Substitutions in a nanobody modelled against an actinomycete core-binding domain

The target was the core-binding (CB) domain-containing protein from Actinomycetes.

Target sequence: MSRDDVAAAQGALLRAVLAGADVPPGFDPEVVRVEAAALLGKRRRIVRDIDPETADALGDRFAELFAEYARGNPRRSGSRFREDAAAFAEWAVEHGHLPRARRRWWRKER

Starting nanobody, numbered sequentially along the chain: DVQLVESGGGVVQPGGSLRLSCVASGYPVSDLIVGWYRQAPGKEREKVAHIFPTGLLEYADSAKGRFTISRDESKNTVYLQMNSLRPEDTAAYYCRALELFTLGDYWGQGTLVTVSS

The predicted pose of the binder on its target:
């Protein structure tokens, strides 16, 4: 298995978690990997549920790109998942993974 | 960016109880591995307990059956309930947190527990 095949889409964080090389003393690297994957998966599923259109537009790249976003954008105490979903969508646009949307106006608001 | 502040230490007689609190700021405790470590004078720091984002718990042998780690997400706080305290539990107790994506490793300043007869 080559980490280089996915390195461009994954940050050093995921590589470190998957490899276990940088895990501080006192932690089992395999447990850290499992916990990080579970936490990432939970966060990603919630974001997909809130904004399925962005997830669908990214297709098979959604999981990988969300992991990259999450590395640079840790959750903050008290933040809401709707804010997280909006931030991910904007991050994807800013990083060239989605085109800037052209609203068709029948998007309902509220 | 995670800050940890411990409280609840003090002087107690053998057989007594104390509850330590670790209040976190900057990050939700539910997304961190949070644990308690202790260091007695002249000894190396040792793990006491961890609580994981999934709810998995881990205890050192010396803590099993006497100590309970728990988390209150609404207060962003992790607790260590210490029962049946013994003189060998005398130590500085430190809260530790690991952020899982950056592997940021954070420590509190410690709270002193003295168990004396």
């Amino acid at each position: 298995m080559s980490r280089d095949d996915v390195a461009a889409a994954q940050g050093a964080l995921l590589r470190a978690v998957l490899a276990g090389a940088d895990v501080p003393p006192g932690f089992d690297p395999e447990v850290v990997r499992v916990e990080a994957a579970a936490l990432l998966g939970k966060r990603r599923r919630i974001v997909r549920d809130i904004d399925p259109e962005t997830a669908d537009a990214l297709g098979d790249r959604f999981a990988e790109l969300f992991a990259e976003y999450a590395r640079g954008n840790p959750r903050r105490s008290g933040s809401r998942f709707r804010e997280d979903a909006a931030a991910f969508a904007e991050w994807a646009v800013e990083h060239g993974h989605l085109p800037r949307a052209r609203r068709r106006w029948w998007r309902k608001e509220r | 960016d995670v800050q940890l502040v411990e409280s609840g230490g003090g002087v107690v007689q053998p057989g007594g109880s104390l509850r330590l609190s670790c209040v976190a700021s900057g990050y939700p405790v539910s997304d961190l591995i949070v644990g308690w470590y202790r260091q007695a004078p002249g000894k190396e720091r040792e793990k006491v307990a961890h609580i994981f984002p999934t709810g998995l718990l881990e205890y050192a042998d010396s803590a099993k059956g006497r100590f309970t780690i728990s988390r209150d997400e609404s207060k962003n706080t992790v607790y260590l309930q210490m029962n049946s305290l013994r003189p060998e539990d005398t130590a500085a107790y430190y809260c530790r947190a690991l952020e899982l994506f950056t592997l940021g490793d954070y420590w509190g300043q410690g709270t002193l527990v003295t168990v004396s007869s």

All structures and binding effects described here were computed, and none was measured.

In round 1, the L100K variant in CDR3 looked like a much worse predicted binder than the running best, then the starting design. Leu100 had packed against target helix residues Glu35 and Ala36, whereas lysine only grazed target Leu13 and Leu39. The pose shifted, and the salt bridge from binder Asp31 to target Arg75 broke. Despite the nearby glutamate, this site appeared to prefer a nonpolar side chain.

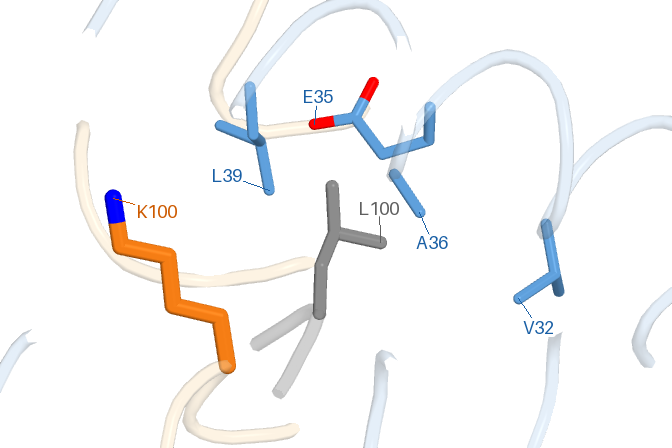
L100K near target Val32, Glu35, Ala36 and Leu39, with the old side chain gray, the new one orange and target residues blue. Dashes in these pictures mark polar contacts in a single prediction; a bond that most other predictions lack is treated as absent in the text.

After R96K in CDR3, the predicted affinity was far lower. Arg96 had hydrogen-bonded to the backbone of target Pro25 and packed against target Phe27. Lysine kept the charge but lost the bond and scarcely reached the ring, suggesting that arginine's length and flat guanidinium group mattered.

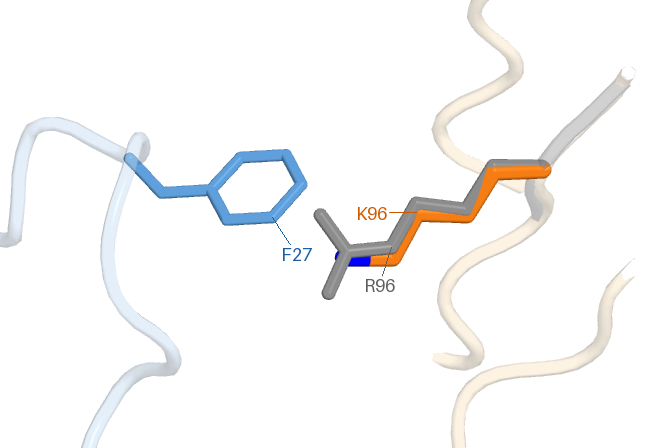
R96K beside target Phe27, with the old binder overlaid on the new pose.

Binding was next computed for L103Q in CDR3, which hurt it greatly. Leu103 had rested on target loop residues Asp22 and Val23. Glutamine instead met target Leu18 and hydrogen-bonded to the Val23 backbone. These contacts did not readily explain the loss, although partly burying a polar amide can be costly.

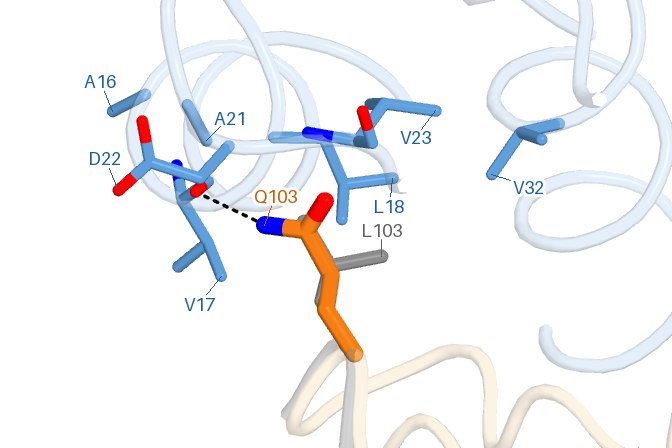
L103Q with target Leu18, Asp22 and Val23.

The R96S variant was predicted to associate far less readily than the running best. Serine was too short to replace arginine against target Pro25 and Phe27, and the nanobody adopted a different pose in which Ser96 merely brushed target Gln10.

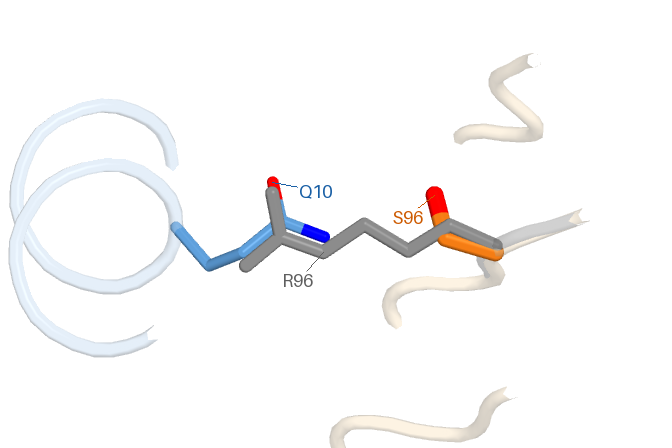
R96S near target Gln10, with the old binder overlaid on the new pose.

It seemed that L98S in CDR3 left the modelled affinity much lower. Leu98 had packed against target Pro24 and Phe27, and serine retained only Phe27. Binder Asp105 also left Pro24, and framework Lys47 lost its hydrogen bond to the backbone of target Gly26. A small polar residue probably covered this nonpolar patch poorly.

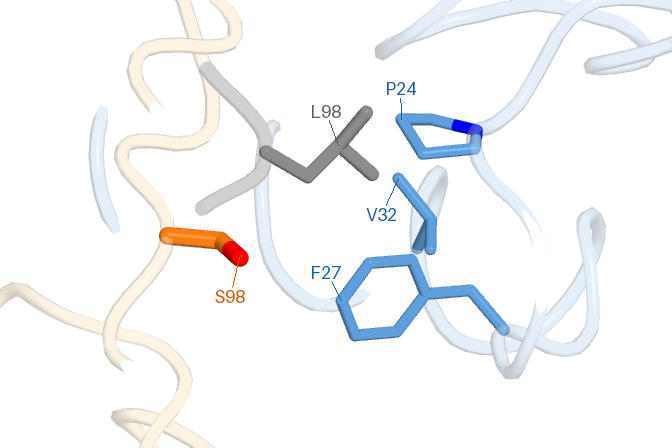
L98S with target Pro24, Phe27 and Val32.

In round 6, the P53L variant in CDR2 looked like a much worse predicted binder. Pro53 had made only marginal contact with target Glu35. Leu53 bonded to Glu35 through its backbone and packed against target Leu39 and Lys42, but in a different overall pose. Proline may have served to hold CDR2 in shape.

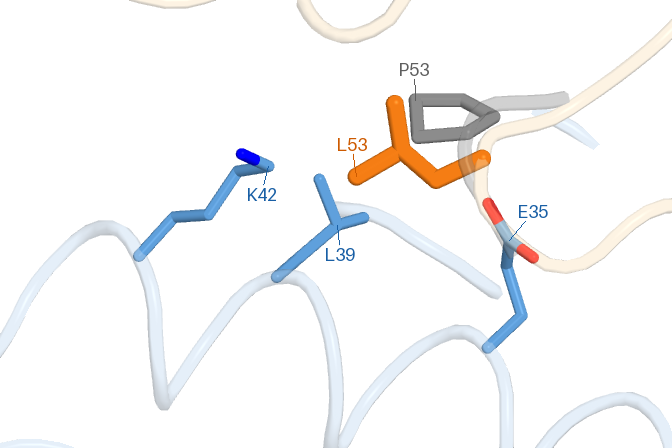
P53L with target Glu35, Leu39 and Lys42, with the old binder overlaid on the new pose.

After L98A, the predicted affinity was lower. Like serine, alanine kept target Phe27 but gave up Pro24, and the bond from binder Lys47 to target Gly26 disappeared. The penalty was milder, perhaps because no hydroxyl faced the patch, but a methyl group appeared too small to replace leucine.

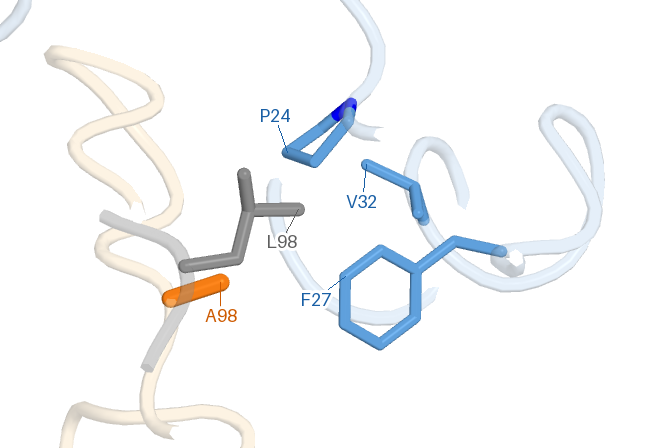
L98A with target Pro24, Phe27 and Val32.

Binding was then computed for L98K, which hurt it. The long lysine chain preserved packing against target Pro24 and Phe27, yet binder Lys47 and Asp105 lost their contacts with the same target loop. Reach alone was apparently insufficient, and a flexible, charged residue may have fitted less well than leucine.

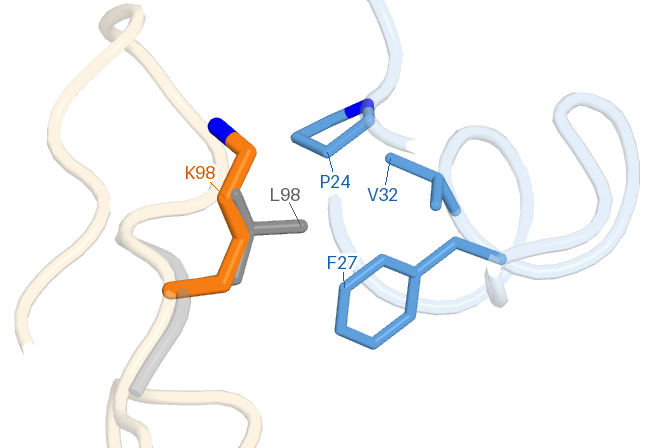
L98K with target Pro24, Phe27 and Val32.

The D31S variant in CDR1 was predicted to associate about as readily as the running best and was not retained. Serine gave up the salt bridge to target Arg75 and most of the contact with target Leu39. Binder Pro53 and Leu100 now packed against Leu39 and may have compensated, leaving the salt bridge dispensable in this background.

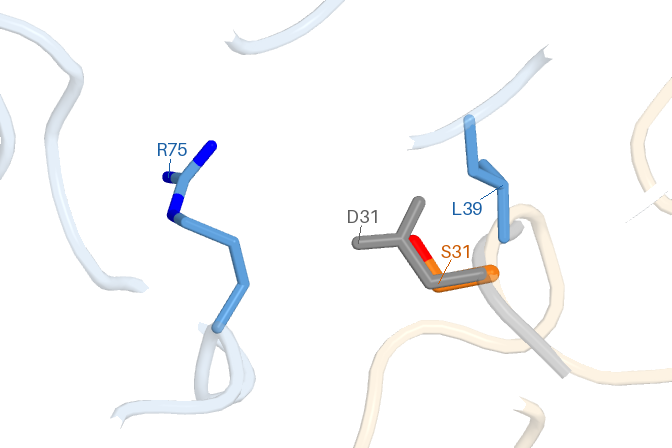
D31S with target Leu39 and Arg75.

It seemed that Y27L in CDR1 left the modelled affinity higher, and this variant became the running best. Tyr27 had only skimmed target Arg75 and Ser77, whereas leucine packed against Pro74 and Arg76 in the same loop. Binder Pro53 also settled against target Glu35. Leucine plausibly suited the proline ring and the aliphatic part of the arginine.

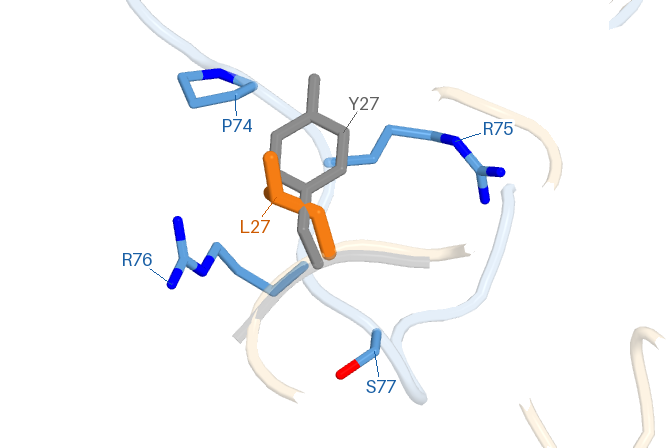
Y27L with target Pro74, Arg75, Arg76 and Ser77.

In round 11, the D31L variant looked like a worse predicted binder than the new running best. Leucine packed against target Arg75 without pairing with its charge, and binder Pro28 lost contact with that arginine. Since serine had been tolerated, the cost probably came from nonpolar bulk as much as from the missing salt bridge.

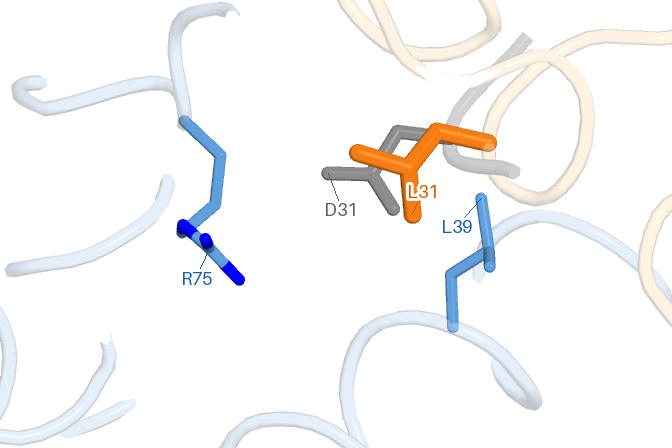
D31L with target Leu39 and Arg75.

After L103D, the predicted affinity was lower. In the running best, Leu103 lay against target Leu18 and Val23, while aspartate only grazed target Gly20 and Asp22. Lost hydrophobic packing and repulsion from Asp22 were plausible causes. As with glutamine, a polar residue proved a poor replacement in the model.

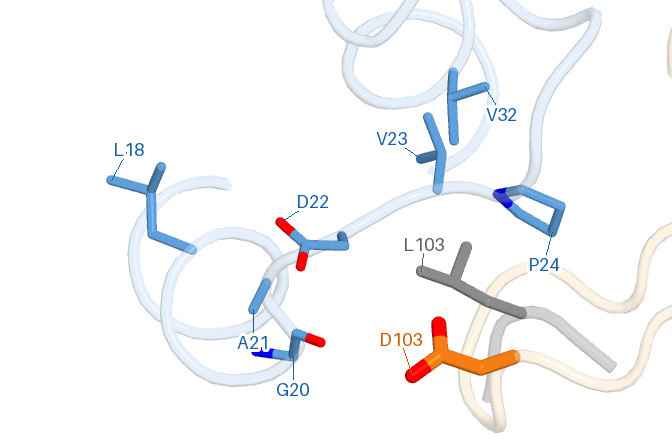
L103D with target Leu18, Gly20, Asp22 and Val23.

Binding was computed for L98I, which hurt it greatly. Leu98 by now touched target Val32 as well as Pro24 and Phe27. Isoleucine lost Val32, and binder Phe101 came away from target Leu39. Because the isomers share size and hydrophobicity, branching closer to the backbone was the likely problem.

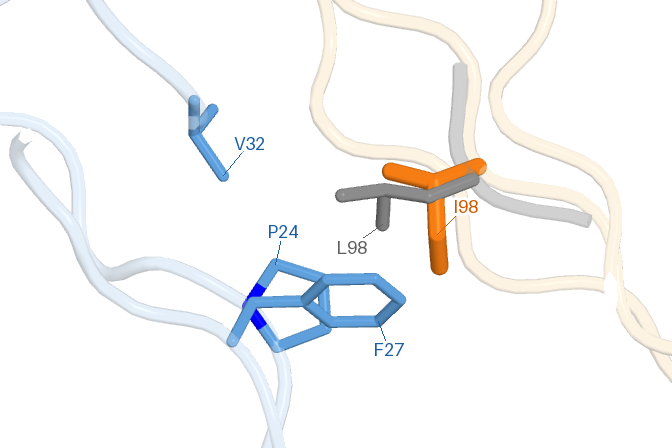
L98I with target Pro24, Phe27 and Val32.

The P28A variant in CDR1 was predicted to associate more readily and became the running best, carrying Y27L/P28A. Pro28 had lain against target Arg75, Arg76 and Ser77. Alanine kept the Arg75 packing and added a backbone-to-backbone hydrogen bond with it, probably through the amide hydrogen that proline lacks. Binder Ser30 also hydrogen-bonded to Arg75, binder Asp31 packed against it, and binder Phe101 reached target Arg71.

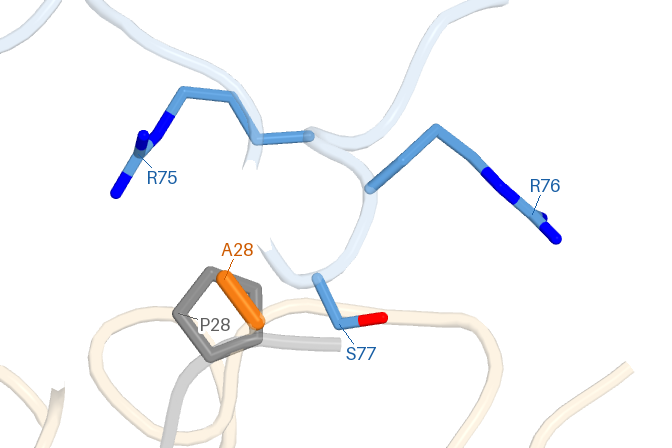
P28A with target Arg75, Arg76 and Ser77.

It seemed that D31L, repeated in this background, left the modelled affinity much lower. Leucine still touched target Arg75 but lost the salt bridge and target Leu39, and the hydrogen bonds from binder Ala28 and Ser30 to Arg75 vanished. The heavier penalty suggested that Asp31 now helped position the arginine for its neighbors.

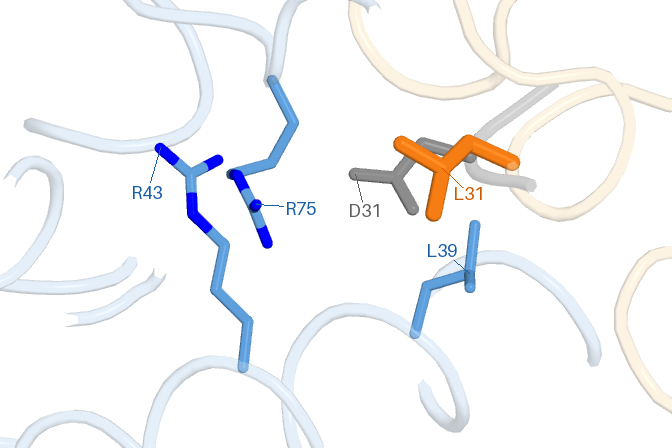
D31L with target Leu39, Arg43 and Arg75.

In round 16, the L27Y reversion looked like neither a better nor a worse predicted binder, and leucine was kept. Tyrosine lost target Arg76 but packed against target Pro74, which it had not done in the starting design. Leucine's earlier advantage therefore appeared to depend on whether binder position 28 held proline.

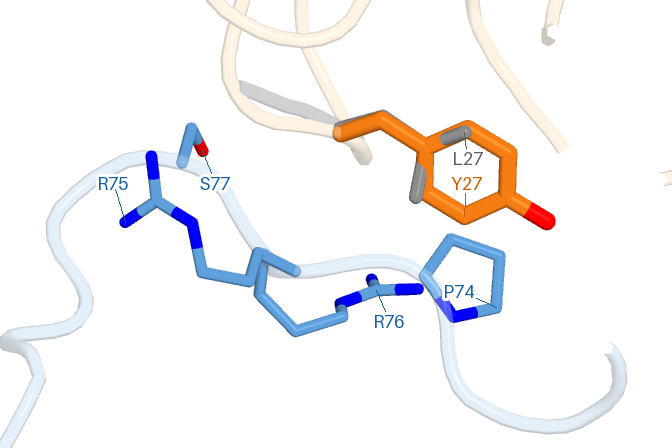
L27Y with target Pro74, Arg75, Arg76 and Ser77.

After R96A, the predicted affinity was far lower. Alanine could supply neither arginine's hydrogen bond to target Pro25 nor its broad surface against target Phe27. No reliable pose emerged, so new contacts could not be assigned, but the result agreed with those for lysine and serine.

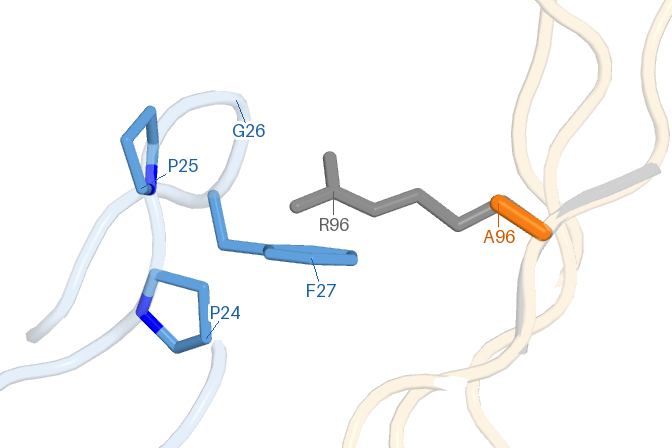
R96A laid onto the earlier design's pose, with target Pro24, Pro25, Gly26 and Phe27.

Binding was computed for L27M, which hurt it. Methionine kept target Pro74 but lost Arg76, and the backbone hydrogen bond between binder Gly26 and target Ser77 broke. Tyrosine had given up Arg76 without penalty, so the broken backbone bond was the likelier cause.

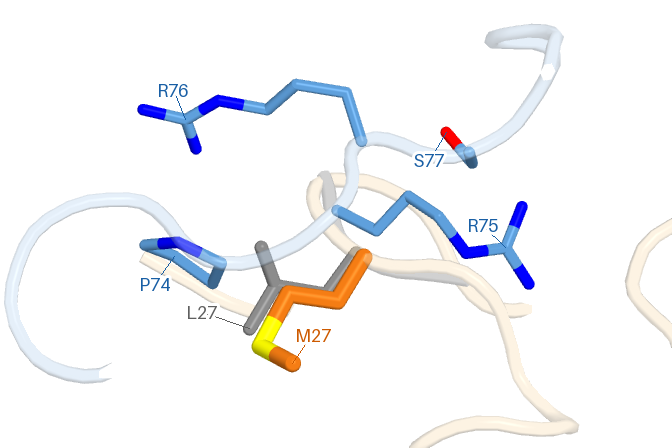
L27M with target Pro74, Arg75, Arg76 and Ser77.

The best design overall was Y27L/P28A, which had a confidently modelled interface and was predicted to bind far better than the starting nanobody.

Final sequence: DVQLVESGGGVVQPGGSLRLSCVASGLAVSDLIVGWYRQAPGKEREKVAHIFPTGLLEYADSAKGRFTISRDESKNTVYLQMNSLRPEDTAAYYCRALELFTLGDYWGQGTLVTVSS

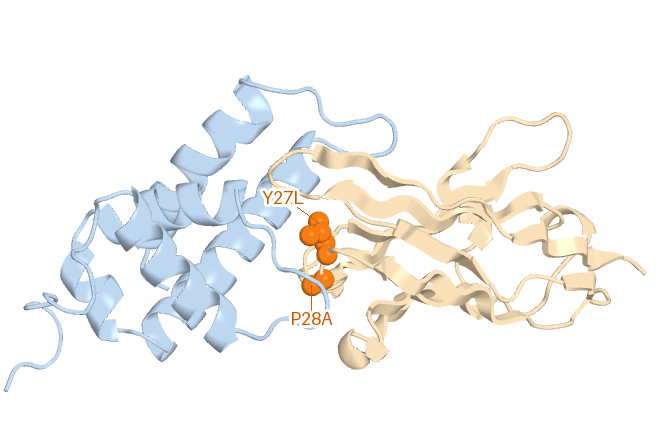
The final complex, with the target pale blue, the binder pale orange and the side chains changed by Y27L/P28A as orange spheres.

At the target loop from Pro24 to Phe27, the predictions favored binder Arg96, for its backbone hydrogen bond and ring packing, and binder Leu98, whose exact shape appeared to matter. They also favored leucine at binder position 100, against target Glu35 and Ala36, and at 103, beside target Val23. Binder Ile33 and His50 against target Phe27, Phe52 and Thr54 at target Glu35, and Phe101 among target Leu13, Leu39 and Leu40 contributed further contacts but were never varied.

At the target loop from Pro74 to Ser77, the predictions favored a CDR1 able to make backbone hydrogen bonds, with alanine rather than proline at 28 and, alongside it, leucine or tyrosine at 27. Aspartate suited binder position 31 beside target Arg75, although serine was tolerated in the starting design. They disfavored shortening Arg96, polar or charged residues at 98, 100 or 103, alanine or isoleucine at 98, methionine at 27, and leucine at 31 or in place of Pro53.